Mutating a minibinder against an IrrE N-terminal-like domain

This site posed a mixed chemical problem: its aromatic and aliphatic side chains lay among charged ones, so a binder had to cover greasy surface without stranding charges away from water. The target was an IrrE N-terminal-like domain-containing protein from a Vulcanimicrobiota bacterium, and the binder was a 69-residue helical miniprotein. Every structure and binding outcome here was computed, and none was measured.

Target sequence: MNLRRAFEMAREFSVRIEHADLGTWGAHELRSEYDPSGPVIRVNQRVIESLRANEAAQFISMAVGHELYHHLEHRGDVDRVADRKARERAADAFALELLNQCHFERNEVEPRSWLTEKGF

Starting binder: SIYDFFKELEKYLPGMEEEVEEFMELYGIDPEEALFAILDELSELIEEEEIDEELAKALLRKILKAMSQ

Predicted complex (target, then binder):
């Protein structure tokens, strides 16, 4: 998985990322939200806390990528289709593409083993 | 800030802050690129289940905090 790409893109567009308890909506957990006034993406801390590390990492990347797509819609960088469900599917597809992007093609710095070398 | 994240890493990994600073100077990269390099390594450790679950999630939350600036 490529966790870096969603965070990197958020920085490129100057969109802040926060985590907070977003509560629930009816019977459903709120995953994330995009606030165009920041601009800021908020990831639900409650969901992060409920997941194992690998699921939490994927959730964070998917949430950030999903809301970044809505930021691009807000900017006019992508066309905003009329159908809401189609927009949500496109946002998820965008996030999944970032998560699955190949590291080697975009990394000019040799891979590091800092965490491993220091005894994680 | 991103520098605050490097200080947090020092608490878990003595000498890490200095190594990251030396790496940034050697390759002429900014703190964001160093953070992303650490995130790449963390991603691999999580996928391979080679890092403690609680520590991994703590580091993910600290990275989110670093990105909130």
């Amino acid at each position: 998985m490529n966790l870096r790409r969603a965070f990197e893109m958020a920085r490129e567009f100057s969109v802040r990322i926060e985590h907070a308890d977003l509560g629930t909506w009816g019977a459903h957990e709120l995953r994330s939200e995009y606030d165009p006034s920041g601009p800021v993406i908020r990831v639900n801390q409650r969901v992060i806390e409920s997941l194992r590390a690998n699921e939490a990492a994927q959730f964070i990347s998917m949430a950030v990528g999903h809301e970044l797509y809505h930021h691009l819609e807000h900017r006019g960088d992508v066309d905003r289709v009329a159908d809401r469900k189609a927009r949500e599917r496109a946002a998820d597809a965008f996030a999944l593409e970032l998560l699955n992007q190949c590291h080697f093609e975009r990394n000019e710095v040799e891979p590091r083993s800092w965490l491993t070398e220091k005894g994680f | 800030s991103i520098y605050d994240f490097f200080k947090e890493l020092e608490k878990y990994l003595p000498g890490m802050e200095e190594e990251v600073e030396e790496f940034m100077e050697l390759y002429g990269i900014d703190p964001e690129e160093a953070l992303f390099a650490i995130l790449d390594e963390l991603s691999e450790l999580i996928e391979e289940e080679e890092i403690d679950e609680e520590l991994a999630k703590a580091l993910l939350r600290k990275i989110l905090k670093a990105m909130s600036q």

Each design was made from, and compared with, the best one so far, called the parent. Mutations were always in the binder, and target residues are identified as such.

1. L39R with S43I was predicted to bind far more weakly than the parent. No reliable complex emerged. In the third helix, L39 had packed against target L3, R4 and F7, while S43 hydrogen-bonded to the backbone of target M1. Arginine plausibly clashed with that greasy, positive patch, and isoleucine lacked serine's hydroxyl.

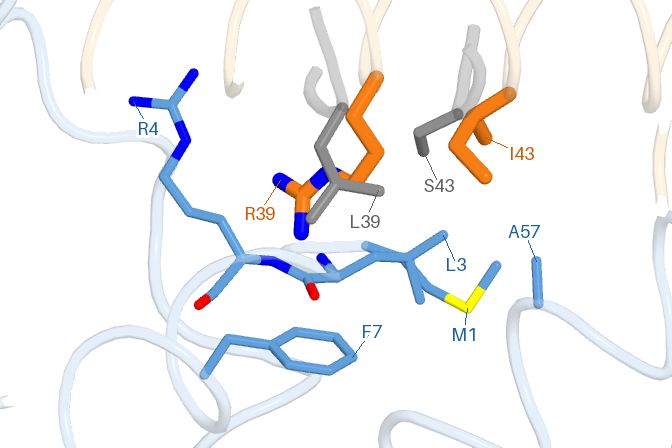
L39R and S43I near target M1, L3, R4 and F7, with old side chains gray, new ones orange and target residues blue. Only one of the repeated predictions is pictured each time, with dashes for its possible hydrogen bonds; the text follows the consensus of the predictions, so the two can differ.

2. The model estimated that M16R with S68L greatly diminished binding. It could not place the binder with confidence. M16, in the second helix, had rested on target W114, and S68, in the fourth, had paired with the backbone of target I17. Since leucine kept the same backbone groups, the new charge at 16 seemed the likelier cause.

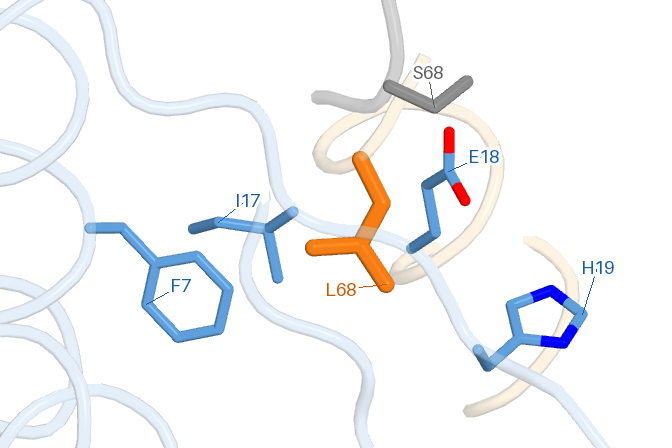
S68L beside target F7, I17, E18 and H19.

3. The D40W, S43L, Q69T variant probably bound worse, by prediction. W40 spread over target R4, F7, E8 and E110 but gave up aspartate's salt bridge to R4, and binder E33 lost its own. L43 kept touching target L3 without serine's hydrogen bond, and the terminal T69 made no lasting contact. Extra packing apparently did not repay the lost polar bonds.

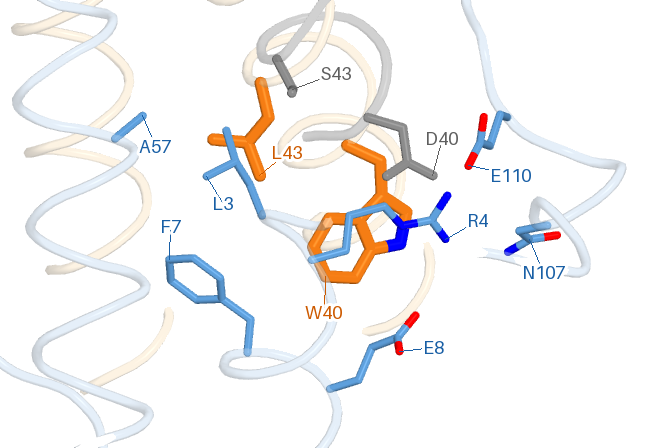
D40W and S43L with target L3, R4, F7, E8 and E110.

4. The L42Y, K57P variant was expected to bind far less tightly than the parent. Its placement was uncertain. L42 had packed on target L115, and K57 had hydrogen-bonded to the backbone of target I48, E49 and L51. Proline may have disrupted the fourth helix, or tyrosine may have crowded leucine's space.

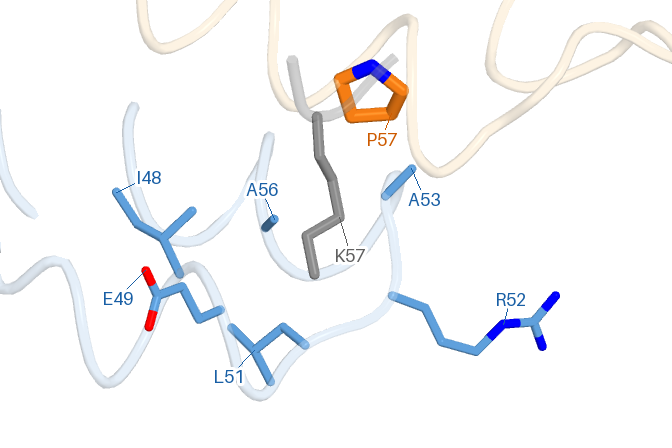
K57P, overlaid on the parent's pose, near target I48, E49, L51 and A53.

5. E33A, A56G and K57R together gave far weaker predicted binding. No dependable structure showed why. Alanine removed E33's salt bridge to target R4, arginine reshaped K57's hydrogen-bonding tip, and glycine, a poor helix former, replaced an alanine that only grazed target A53.

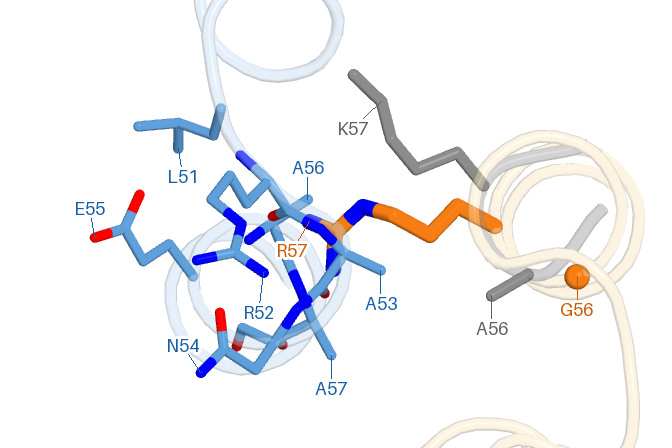
K57R and A56G, overlaid on the parent's pose, near target L51, R52 and A53.

6. By the model's estimate, A37M, L42A and S43Y sharply reduced binding. The complex was again unresolved. A37 had scarcely reached target R4 and W114, whereas alanine at 42 shortened the side chain covering target L115, and tyrosine put a large ring beside target M1 and L3. Any of the changes could have contributed.

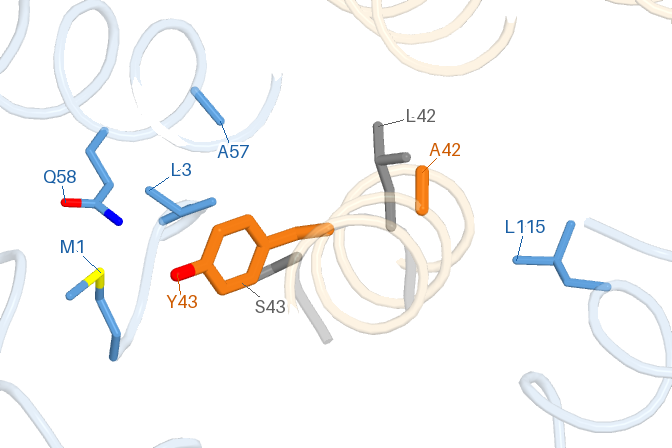
S43Y and L42A with target M1, L3 and L115.

7. The L42V, L64F variant probably bound much worse in the model. No convincing arrangement appeared. L64 had sat among target F7, H19 and I60, where a rigid ring may not have fitted. Every replacement of L42 had now fared badly, though always alongside other mutations.

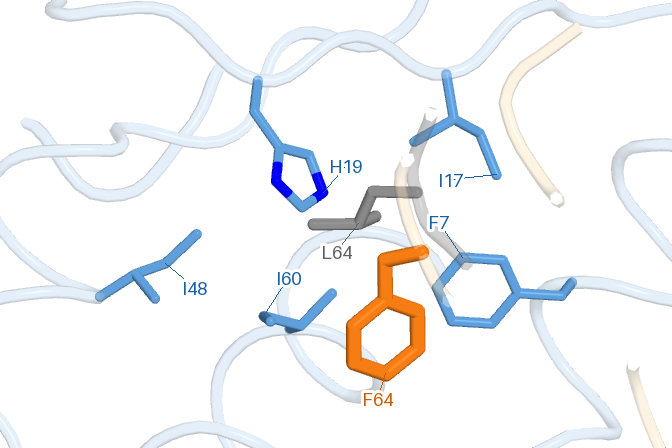
L64F among target F7, I17, H19 and I60.

8. The L39I, K65E variant was predicted to bind more tightly than the parent. I39 kept leucine's contacts with target L3, R4 and F7, while E65 hydrogen-bonded to target H19, which lysine had only brushed. That bond was a plausible source of the gain, though new packing also appeared elsewhere. Both mutations were carried forward.

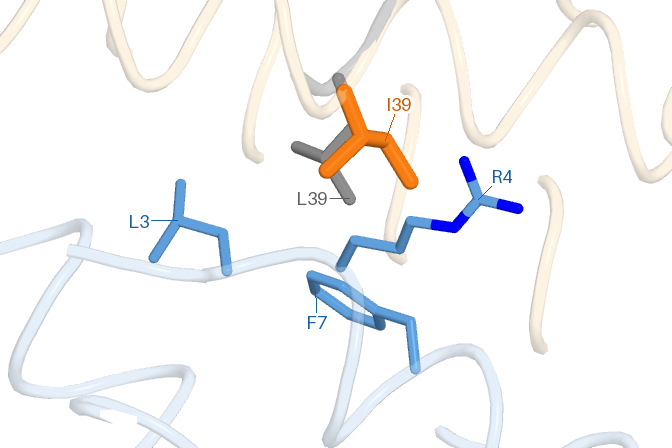
L39I against target L3, R4 and F7.

9. E19W, I46Y and M67W came out far weaker than the parent in the prediction. W19 exchanged a salt bridge with target K118 for contacts with target R112, S113 and W114. Y46 lost target M1 and A53, and W67 lost target R11 and the backbone bond to I17. The binder shifted, perhaps to accommodate the bulky rings.

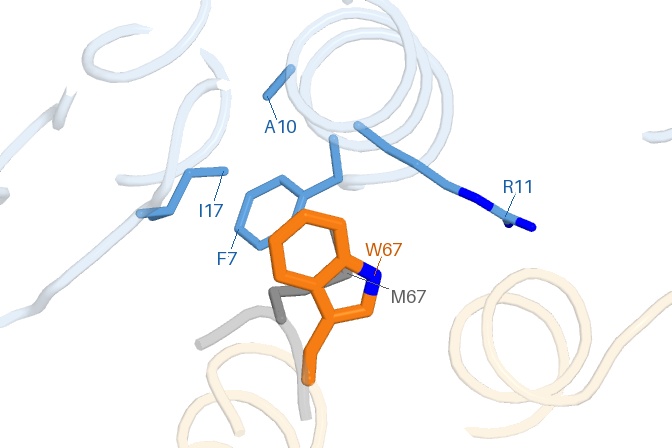
M67W beside target F7, A10, R11 and I17.

10. The model estimated that A37M, E41K and L64I boosted binding. M37 packed on target P111 instead of W114. K41 gave up glutamate's bonds to the target backbone but lay against target L115 and F120 and hydrogen-bonded to T116. I64 added target I17 and E18 to leucine's contacts. Better packing may explain the gain, which no single mutation could claim. All three entered the parent.

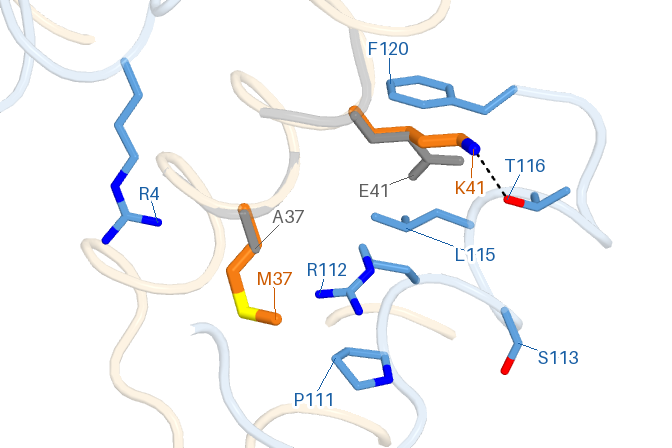
E41K and A37M with target P111, L115, T116 and F120.

11. The A56G, M67F variant probably bound about equally, according to the model. G56 left a marginal contact with target A53. F67 lost target R11 but kept F7 and the backbone bond to I17, suggesting that phenylalanine could stand in for methionine. The parent was retained.

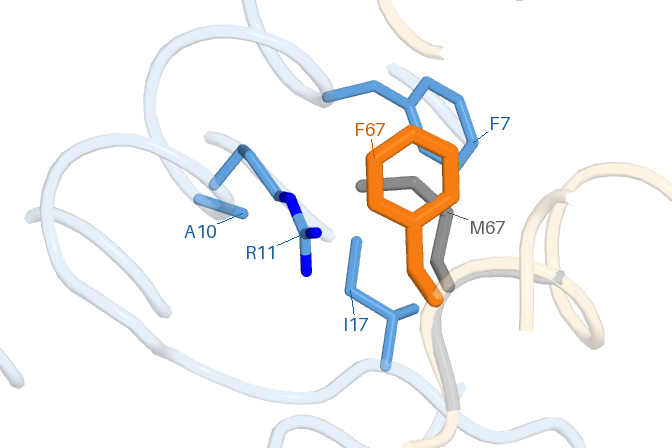
M67F beside target F7, R11 and I17.

12. The M16A, E19R, M67F variant was expected to bind about as tightly as the parent. A16 no longer reached target L115 or K118, and F67 preserved methionine's contacts. R19 still packed on target K118 despite reversing the charge, so that salt bridge appeared dispensable here.

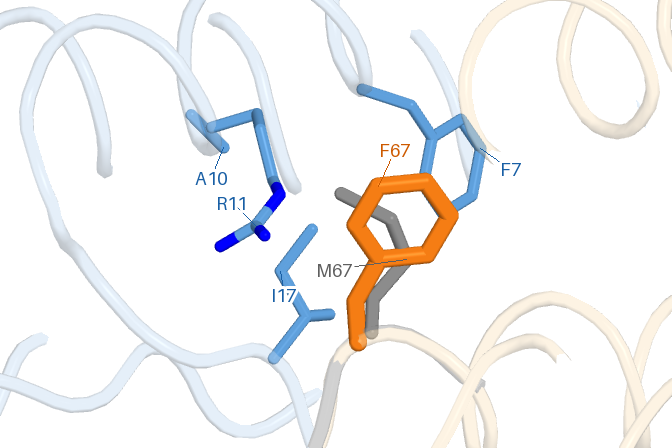
M67F with target F7, A10, R11 and I17.

13. E19G with Y27L was weaker than the parent by prediction. These second-helix positions lost their contacts with target K118 and V109, respectively. Since arginine had been tolerated at 19, lost packing or a glycine-loosened helix seemed a better explanation than lost charge, with L27 possibly contributing.

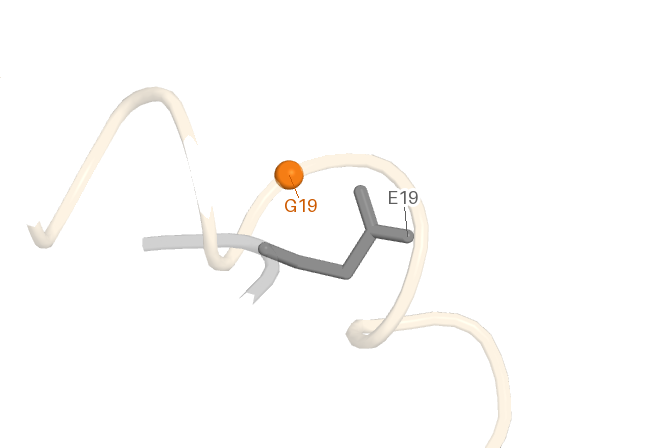
E19G, with the old binder overlaid on the new pose and no target residue near enough to draw.

14. In the model, L9W with E65S greatly diminished binding. L9, in the first helix, had packed on target F120, but tryptophan found no stable contact, and binder L59 also lost F120. The shorter S65 dropped the hydrogen bond to target H19. Either loss could have mattered.

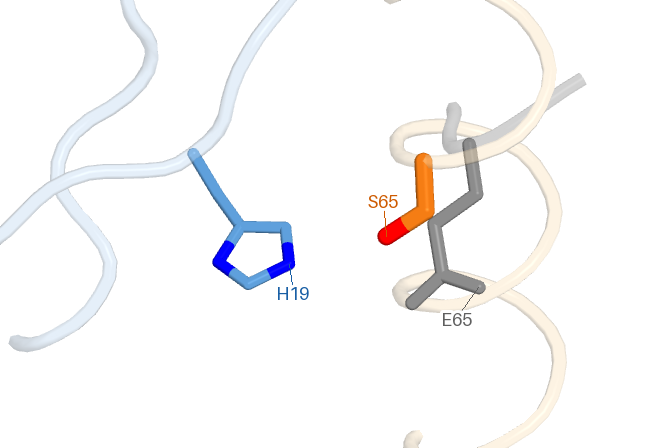
E65S beside target H19.

15. The L9F, E19F, R61N variant was modelled as binding much worse. F9 lost target F120, as did binder L13, and F19 lost target K118. N61, like arginine, only skimmed target H19 and I48. The larger rings apparently fitted less well than the side chains they replaced.

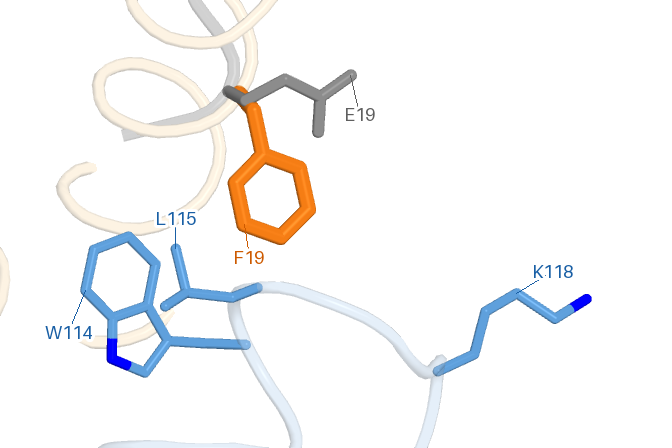
E19F near target W114, L115 and K118.

16. The F36Y, K57E variant was predicted to bind far less tightly than the parent. It yielded no trustworthy complex. F36 had nestled among target R4, F7, E8 and R11, where an added hydroxyl might have been costly to bury. Glutamate at 57 would have faced backbone carbonyls and target E49, inviting repulsion.

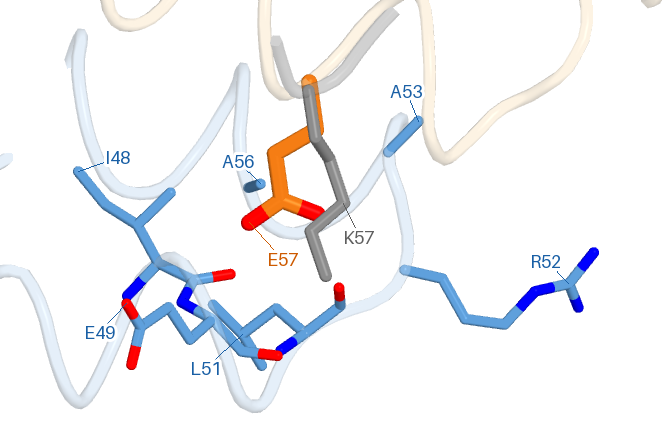
K57E, overlaid on the parent's pose, near target I48, E49, L51 and A53.

17. K41L, E44Y and K57I were together equivalent to the parent in predicted binding. L41 kept target L115 and F120 and added R112, but lost the bond to T116. Y44 traded a salt bridge with target R106 for packing on R112. I57 touched only target A53, so lysine's backbone bonds were not essential, though new packing may have offset their loss.

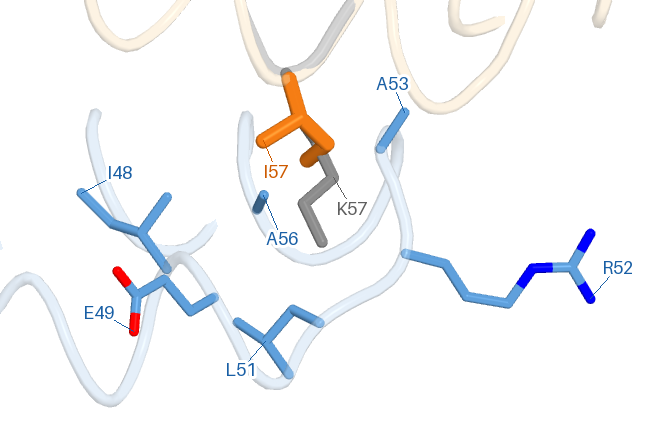
K57I near target I48, E49, L51 and A53.

18. The model estimated that F23V, Y27E and M67F left binding about unchanged. V23 kept target W114 but lost V109 and P111, E27 also lost V109, and F67 matched methionine's contacts. This edge seemed forgiving, which made position 19 the stronger suspect in design 13.

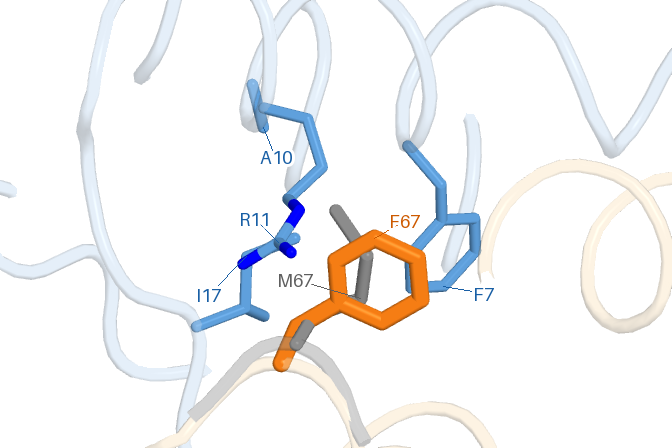
M67F next to target F7, R11 and I17.

19. The S43Q, R61K variant probably bound about equally in the prediction. Q43 kept the backbone bond to target M1 and added one to L3, while K61 formed a salt bridge with target E49. Binder E47 and K57 lost backbone bonds to target M1 and I48, respectively, perhaps cancelling these gains.

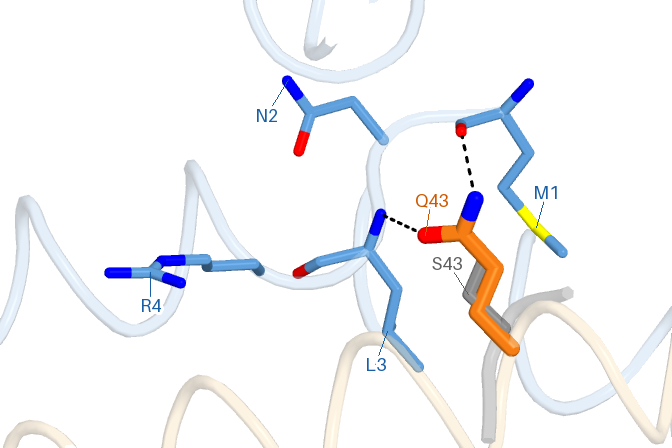
S43Q with target M1, N2, L3 and R4.

The best design overall was design 10, carrying A37M, L39I, E41K, L64I and K65E. It was predicted to bind far better than the starting binder, with a confidently modelled interface.

Final binder: SIYDFFKELEKYLPGMEEEVEEFMELYGIDPEEALFMIIDKLSELIEEEEIDEELAKALLRKIIEAMSQ

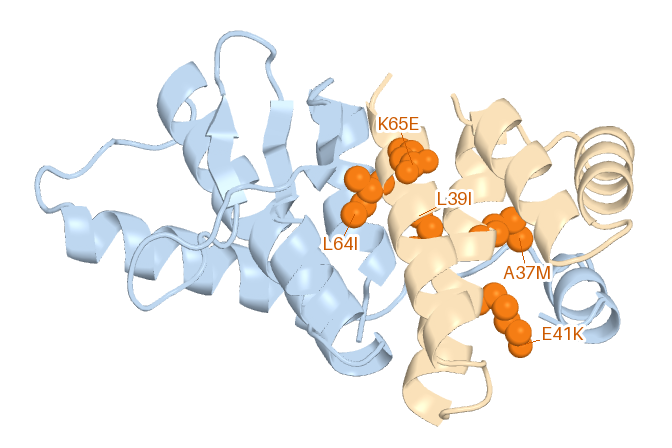
The final complex, with the target pale blue, the binder pale orange and side chains differing from the start as orange spheres.

The predictions favored a hydrophobic cover for target L3, F7, I17 and I60, supplied by binder F36, I39, I64 and methionine or phenylalanine at 67. On the other side, they favored leucine at 9 and a long lysine or leucine at 41 against target F120, with M37 on target P111. Favored polar partners were acids at 33 and 40 for target R4, glutamate at 65 for target H19, and serine or glutamine at 43 for the backbone of target M1. Position 19 accepted a long, flexible side chain of either charge beside target K118, and positions 23 and 27 tolerated change.

The predictions argued against large rings at 9, 19, 40, 46 and 64, tryptophan at 67, arginine at 16 or 39, hydrophobic residues at 43, proline, arginine or glutamate at 57, and replacing L42. Because every mutation was tested alongside others, these preferences remained inferences from combinations.